Substitutions in a minibinder against a Listeria DUF2513 domain-containing protein

A phenylalanine, the penultimate residue of the target sequence, stood out at the binding site, where side chains from two binder helices gathered around it. The target was a DUF2513 domain-containing protein from Listeria, and the binder was an 88-residue, three-helix design that met it mainly through helices 1 and 3. All structures and effects reported here were predicted by a structural model and, though plausible, were not verified by experiment.

Target sequence: MKINYDCIRDVLLSVRDQEEYGDLHSDFFTESLGDKYSFHELANAVSLILYEGLAVGDYPTGNMDGNYDYIIRFLTVSGDQFINSVKDDSVWSKAKEEVKNNPIQTLFSFAQIAVSFFR

Starting binder: SNLPTMSEKIKMNELADIGEELEEGAAAYFKEDLAESKETESPEAYQAKKAWYEEILRLLSELITLFKNHADVDVVKNTLEQFIAALQ

The predicted pose of the binder on its target:
Amino acid sequence: MKINYDCIRDVLLSVRDQEEYGDLHSDFFTESLGDKYSFHELANAVSLILYEGLAVGDYPTGNMDGNYDYIIRFLTVSGDQFINSVKDDSVWSKAKEEVKNNPIQTLFSFAQIAVSFFR
Amino acid sequence: SNLPTMSEKIKMNELADIGEELEEGAAAYFKEDLAESKETESPEAYQAKKAWYEEILRLLSELITLFKNHADVDVVKNTLEQFIAALQ
């Protein structure tokens, strides 16, 4: 079983970006991310997220339809800190525009941010 | 050996995607700047700038590959340090 790291990221982003209070059931992820990821990939990503303590919820269990039932209730502090360092659309959008006119400084800023991601 | 964590692998995937877009934009700028440099600067200044831009793009391409492959963190960090040094 191959780990799909893009799927893990997208599940965490979906949970963080929720505007409304409430548990997120498997149907939510299948409906929002099912075009990009299979129901097996989504269930595996949720299992890893819960096991690593990035969110609180109920582990996937098989259902009668051959799919999985699971719940993510909310991100833990660790999960929130984890995903905040990945999603910064304004910084990357600005970099993509700036590189066209000032590539040296843009690449330098990119490299400095990248260094900060590793131990 | 210092294999990347799950967190680091996710960050590497993101950096590879962004890096590819920055590579495209930087290469386009460098091509235009070199064309102007060839007409307006000494041959020595042009060749030095060309070599500099080529080294930057080489290291950036190497970084993108390392990120996509979830390479050893020490190798990634060392290559990032070389890239930063080349930009200065």

Each mutant was built on, and compared with, the baseline, meaning the best design up to that point. All substitutions were in the binder.

1. The first mutant combined Lys11→Ile and Glu14→Lys in helix 1 with Pro43→Glu in helix 2. Lys11 had rested on target Phe117, Glu14 had formed a salt bridge with target Arg9, and Pro43 had made no lasting contact. With all three substitutions, predicted affinity held steady, and the baseline stayed. Ile11 added target Phe82, Lys14 paired with target Asp89 and hydrogen-bonded to the backbone of target Val86, and Glu43 remained unengaged. One salt bridge may simply have replaced another.

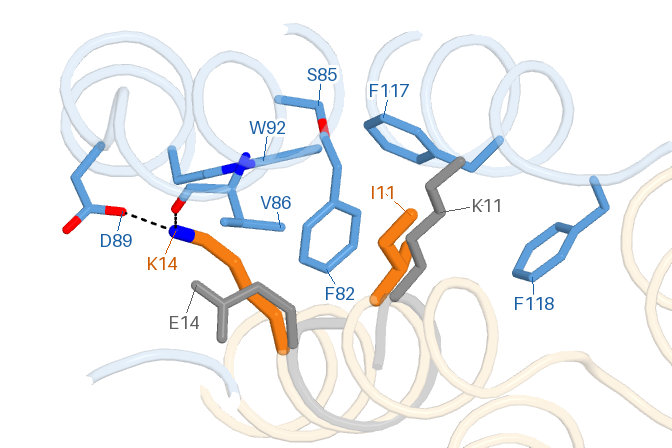
Lys11→Ile and Glu14→Lys near target Phe82, Val86, Asp89 and Phe117, with old side chains gray, new ones orange and target residues blue. Each close-up shows one of several predicted models, with close polar atoms joined by dashes; the text counts only contacts that most of the models share.

2. Leu15→Ile altered a helix 1 residue that lay against target Trp92, Phe110, Ala114, Phe117 and Phe118. Given this substitution, the mutant was expected to bind about as well as the baseline, and it was not kept. Isoleucine lost only target Trp92, suggesting that this largely aromatic pocket accepted either branching pattern.

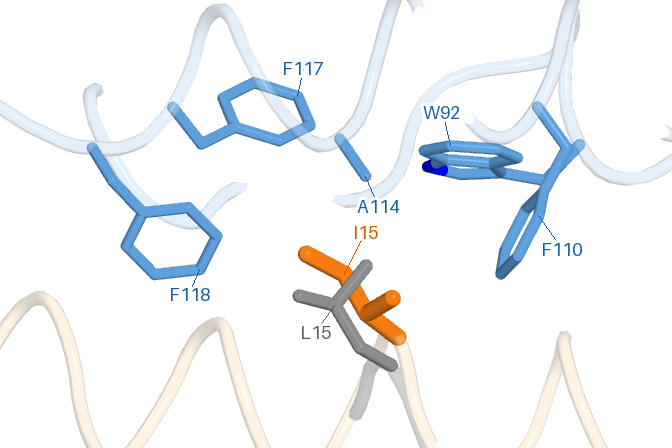
Leu15→Ile among target Trp92, Phe110, Ala114, Phe117 and Phe118.

3. Gly25→Pro replaced a helix 1 glycine that grazed target Val99. Grafting it onto the baseline left the modelled grip unchanged, and glycine was retained. Proline settled against target Val99, a small hydrophobic gain that was perhaps offset by its poor fit within a helix.

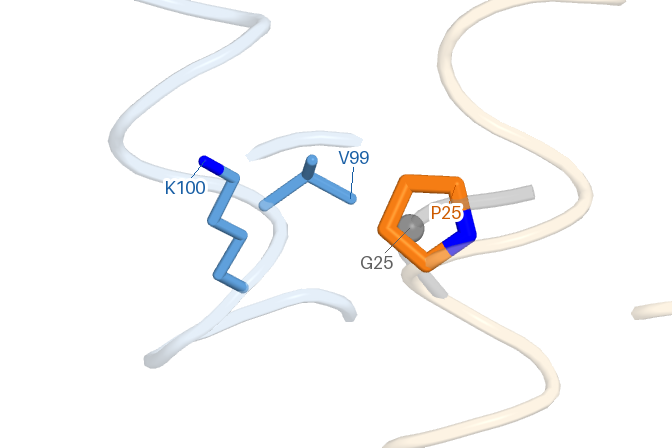
Gly25→Pro beside target Val99 and Lys100.

4. Leu87→Val shortened a helix 3 side chain that touched target Ile104, Leu107 and Phe108. The prediction amounted to a neutral change, which was not adopted. Valine reached only target Phe108, so the other contacts at this end of the helix probably contributed little.

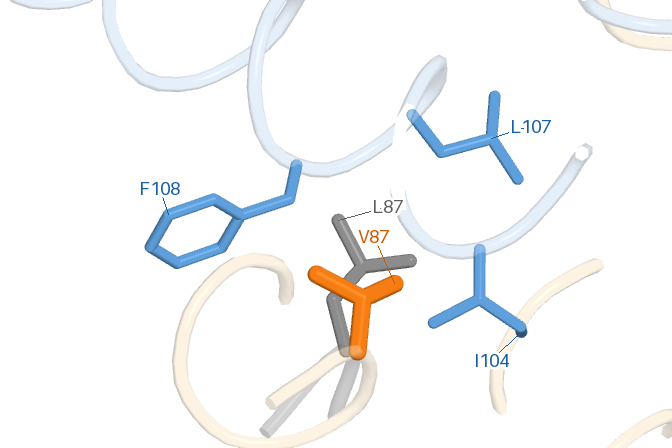
Leu87→Val with target Ile104, Leu107 and Phe108.

5. Gly19→Ala added a methyl group in helix 1, where glycine had only brushed target Phe110. When the binder carried it, computed affinity stayed level, and the baseline stood. Alanine packed against target Phe110, while elsewhere binder Lys11 gained hydrogen bonds to the target backbone and binder Met6 lost target Ile8. The extra buried surface was presumably too small to matter.

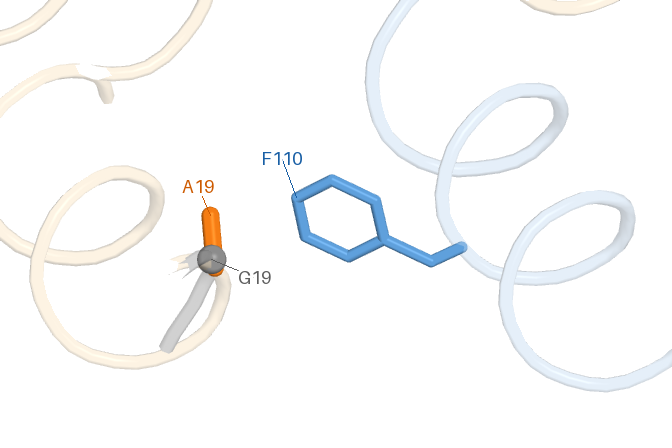
Gly19→Ala facing target Phe110.

6. Ser7→Arg lengthened a helix 1 residue that sat against target Phe82. Given arginine, the mutant was expected to surpass the baseline in binding, and it became the new baseline. Arg7 kept that contact and hydrogen-bonded to target Ser78, while binder Asp17 gained a salt bridge with target Arg9. Arginine probably suited the site because its aliphatic stem could cover the ring while its tip reached a polar partner.

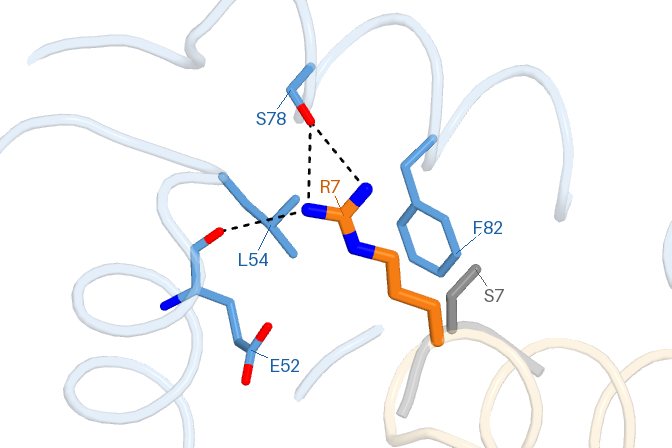
Ser7→Arg with target Glu52, Leu54, Ser78 and Phe82.

7. Glu8→Ile and Ile10→Tyr were made together in helix 1. Glu8 had touched target Phe117 and Phe118, and Ile10 had nestled among target Tyr5, Ile8, Arg9, Phe82 and Val86. Adding the pair loosened the predicted grip, and both were discarded. Binder Ile8 kept both phenylalanines, whereas Tyr10 hydrogen-bonded to target Arg9 but lost target Ile8. The ring may have fitted the pocket poorly, although neither substitution was tested alone.

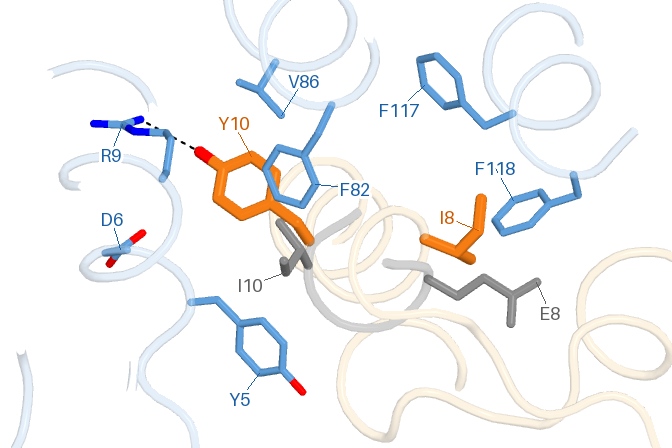
Ile10→Tyr and Glu8→Ile with target Tyr5, Arg9, Phe82, Val86, Phe117 and Phe118.

8. Ile10→Gln changed the same pocket residue, alongside Glu39→Pro at a helix 1 position with no stable target contact. The computed result was a setback, and the baseline remained. Gln10 held target Tyr5 and Phe82 but gave up Ile8, Arg9 and Val86, and Pro39 engaged nothing. A polar amide was likely a poor filler for this mostly hydrophobic pocket, though proline could also have disturbed the helix.

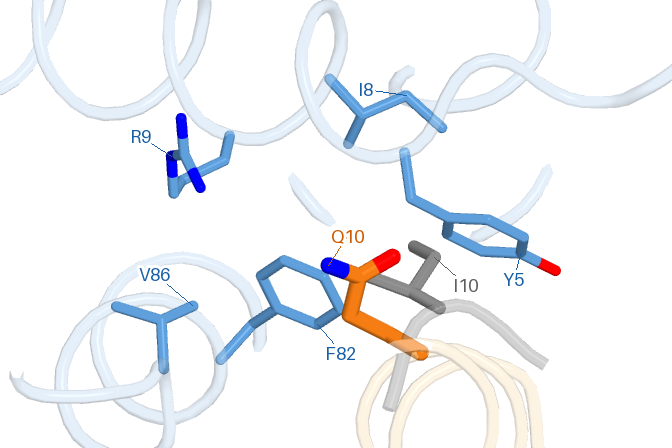
Ile10→Gln among target Tyr5, Ile8, Arg9, Phe82 and Val86.

9. Met6→Glu replaced a residue near the start of helix 1 that leaned on target Tyr5, Ile8 and Glu52. With glutamate in the binder, predicted affinity fell, and methionine stayed. Glu6 only skimmed the target, and several neighbouring contacts disappeared. Lost hydrophobic packing and a negative charge near target Glu52 were the probable causes.

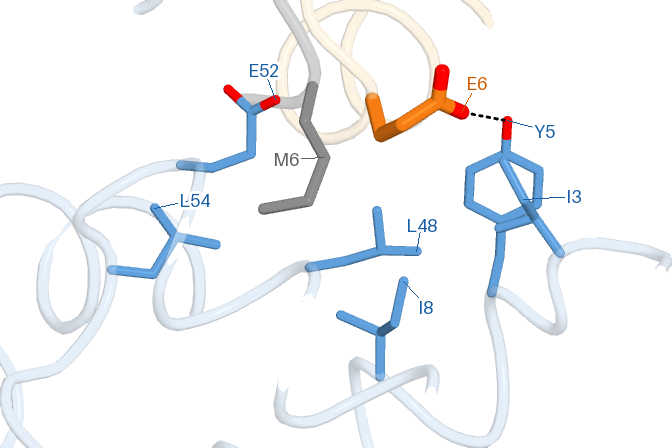
Met6→Glu near target Tyr5, Ile8, Leu48 and Glu52.

10. Lys9→Tyr, Asp17→Asn and Glu21→Lys changed three charged residues of helix 1. Lys9 had hydrogen-bonded to target Tyr5, while Asp17 and Glu21 had formed salt bridges with target Arg9 and Lys96, respectively. Given these substitutions, the mutant was expected to fall short of the baseline, and it was set aside. Tyr9 and Lys21 still touched their partners, but the hydrogen bond and both bridges were gone. The basic target residues plausibly preferred acidic neighbours, though the individual effects were not separated.

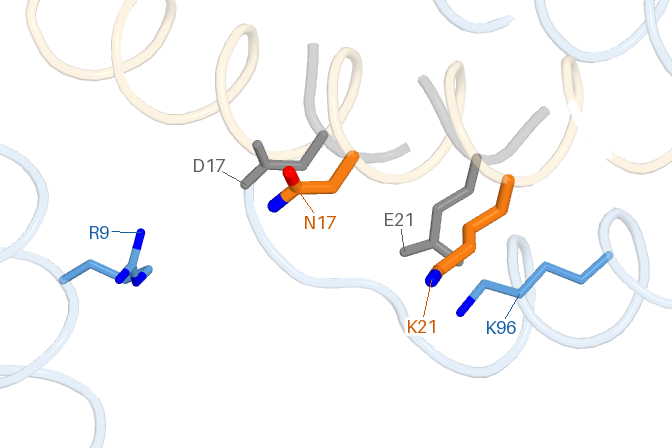
Glu21→Lys and Asp17→Asn opposite target Lys96 and Arg9.

11. Asn13→Phe replaced a helix 1 residue that hydrogen-bonded to target Asp6. Introducing it weakened the modelled hold on the target, and it was dropped. Phe13 made only glancing contact with target Ile3, and binder Met6 and Lys9 lost interactions with target Tyr5. The large ring apparently gave up a polar contact without finding a pocket.

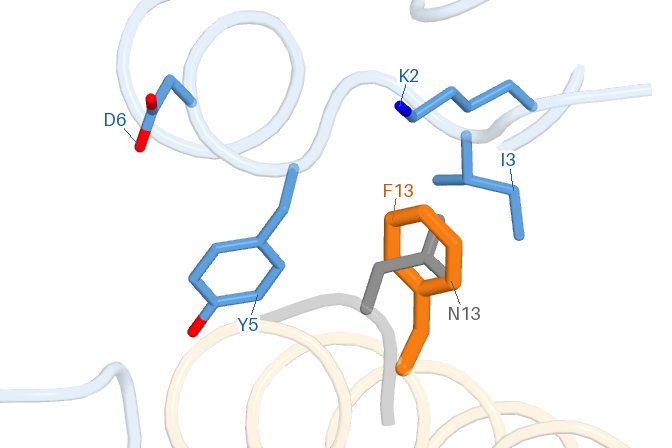
Asn13→Phe near target Lys2, Ile3, Tyr5 and Asp6.

12. Asn13→Thr, Glu14→Phe and Gly19→Ala were combined in helix 1. Asn13 had bonded to target Asp6, Glu14 had touched target Val86 and paired with target Arg9 and Lys87, and Gly19 had grazed target Phe110. In sum, the prediction was an improvement, and all three entered the baseline. Thr13 lay against target Tyr5, Asp6 and Arg9, Phe14 against target Arg9, Leu13, Val86 and Lys87, and Ala19 against target Phe110. Broader nonpolar packing may have outweighed the lost salt bridges. Alanine alone had been neutral earlier, which pointed toward positions 13 and 14 without isolating either.

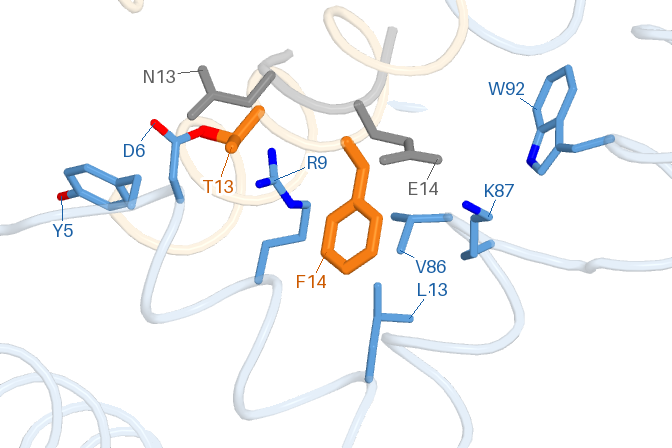
Glu14→Phe and Asn13→Thr with target Tyr5, Asp6, Arg9, Leu13, Val86 and Lys87.

13. Asp17→Tyr, Gly25→Ile and Ala26→Tyr enlarged three helix 1 residues. Asp17 had paired with target Arg9, Gly25 had brushed target Val99, and Ala26 had lightly touched target Val99, Pro103 and Leu107. When the binder carried all three, computed affinity dropped sharply, and none was kept. Tyr17 met target Trp92, Ile25 met target Ala95 and Val99, and Tyr26 pressed on alanine's former neighbours, hydrogen-bonding to the backbone of target Pro103. However, the salt bridges to target Arg9 and Lys96 both vanished. The added bulk may have shifted the helix out of its close fit.

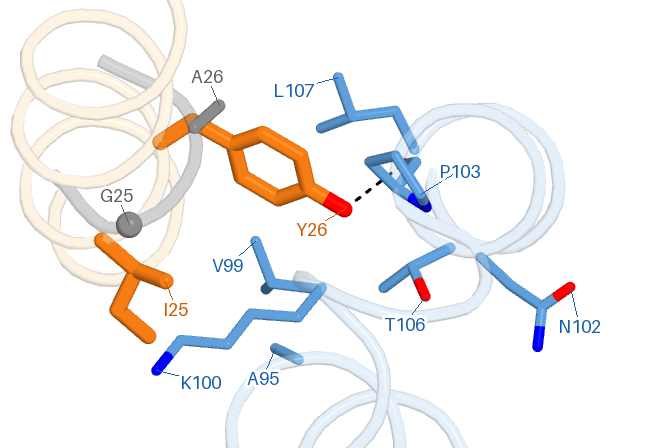
Ala26→Tyr and Gly25→Ile with target Ala95, Val99, Pro103 and Leu107.

14. Thr13→Lys replaced the residue lying against target Tyr5, Asp6 and Arg9. Given lysine, the mutant was expected to bind less well than the baseline, so threonine stayed. Lys13 formed a salt bridge with target Asp6 but lost target Arg9. The new ion pair possibly failed to repay the lost packing and the placement of a positive charge near that arginine.

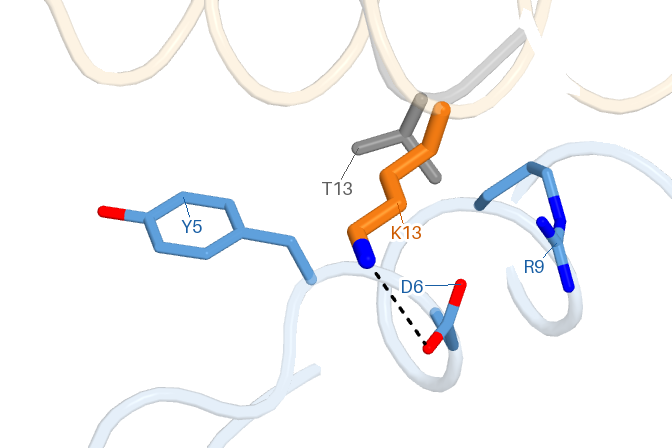
Thr13→Lys beside target Tyr5, Asp6 and Arg9.

15. Thr13→Val was paired with Phe14→Trp. Thr13 had contacted target Tyr5, Asp6 and Arg9, and Phe14 had covered target Arg9, Leu13, Val86 and Lys87. Grafting both onto the baseline loosened its predicted grip, and neither was retained. The new side chains kept the same partners, while binder Ile10 lost target Tyr5 and binder Lys9 regained a hydrogen bond to it. These contacts did not clearly explain the decline.

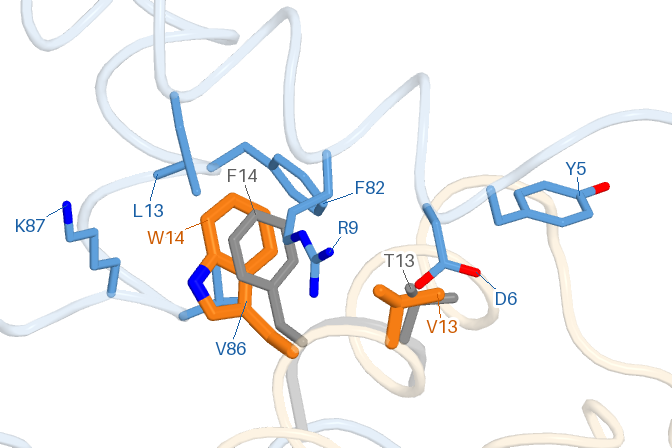
Phe14→Trp and Thr13→Val with target Tyr5, Asp6, Arg9, Leu13, Val86 and Lys87.

16. Met6→Ile and Lys11→Ile were made together in helix 1. Met6 had touched target Tyr5, Leu48 and Glu52, while Lys11 had lain on target Phe82, Val86 and Phe117, hydrogen-bonding to the backbone of the last. The computed outcome was an improvement, and both were carried forward. Ile6 retained target Leu48 and Glu52, and Ile11 sat among target Phe82, Phe117 and Phe118. Compact hydrophobic side chains probably suited these surfaces, but neither could be credited alone, and Lys11→Ile had earlier been part of a neutral mutant.

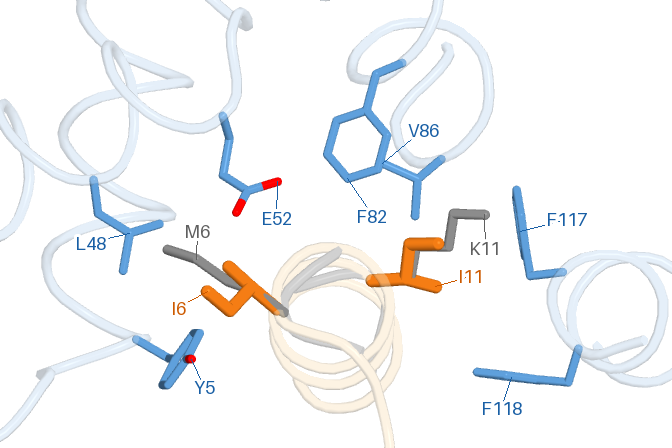
Lys11→Ile and Met6→Ile with target Leu48, Glu52, Phe82, Phe117 and Phe118.

The best design overall was mutant 16, which carried Met6→Ile, Ser7→Arg, Lys11→Ile, Asn13→Thr, Glu14→Phe and Gly19→Ala. It was predicted to be far better than the starting binder, and its interface was modelled with confidence.

Final binder: SNLPTIREKIIMTFLADIAEELEEGAAAYFKEDLAESKETESPEAYQAKKAWYEEILRLLSELITLFKNHADVDVVKNTLEQFIAALQ

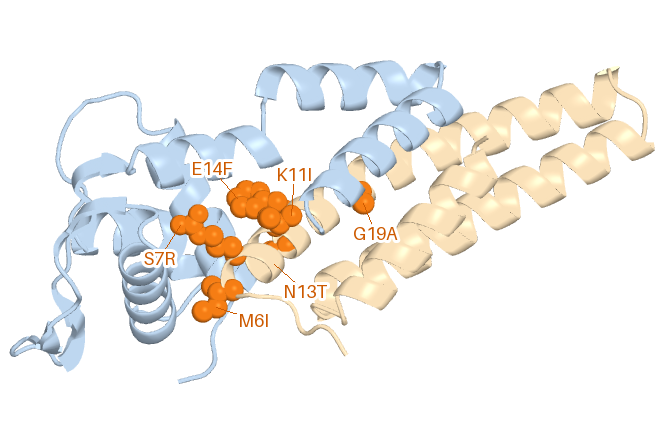
The final complex, with the target pale blue, the binder pale orange and side chains that differ from the start shown as orange spheres.

Taken together, the predictions favored a helix 1 with a closely fitted hydrophobic face and charged edges. The preferred face had isoleucine at binder position 6, against target Leu48, and at positions 10 and 11, around target Phe82. It had a small threonine at 13 and phenylalanine at 14, the latter covering target Leu12, Leu13 and Val86. At the edges, binder Arg7 reached target Ser78 and Glu52, while acidic residues at 17 and 21 complemented target Arg9 and Lys96.

Nonpolar binder residues at 15, 18 and 22 surrounded target Phe110, and those at 12, 73, 76 and 80 enclosed target Phe118. Binder positions 83, 84 and 87 covered the surface around target Leu107 and Phe108. Of these, only 15 and 87 were varied, and each tolerated another aliphatic side chain.

The predictions disfavored glutamate at binder position 6 and phenylalanine or lysine at 13. On the less direct evidence of combined substitutions, they also argued against tyrosine or glutamine at 10, valine at 13 with tryptophan at 14, removal of the acids at 17 and 21 and, most strongly, simultaneous bulk at 17, 25 and 26.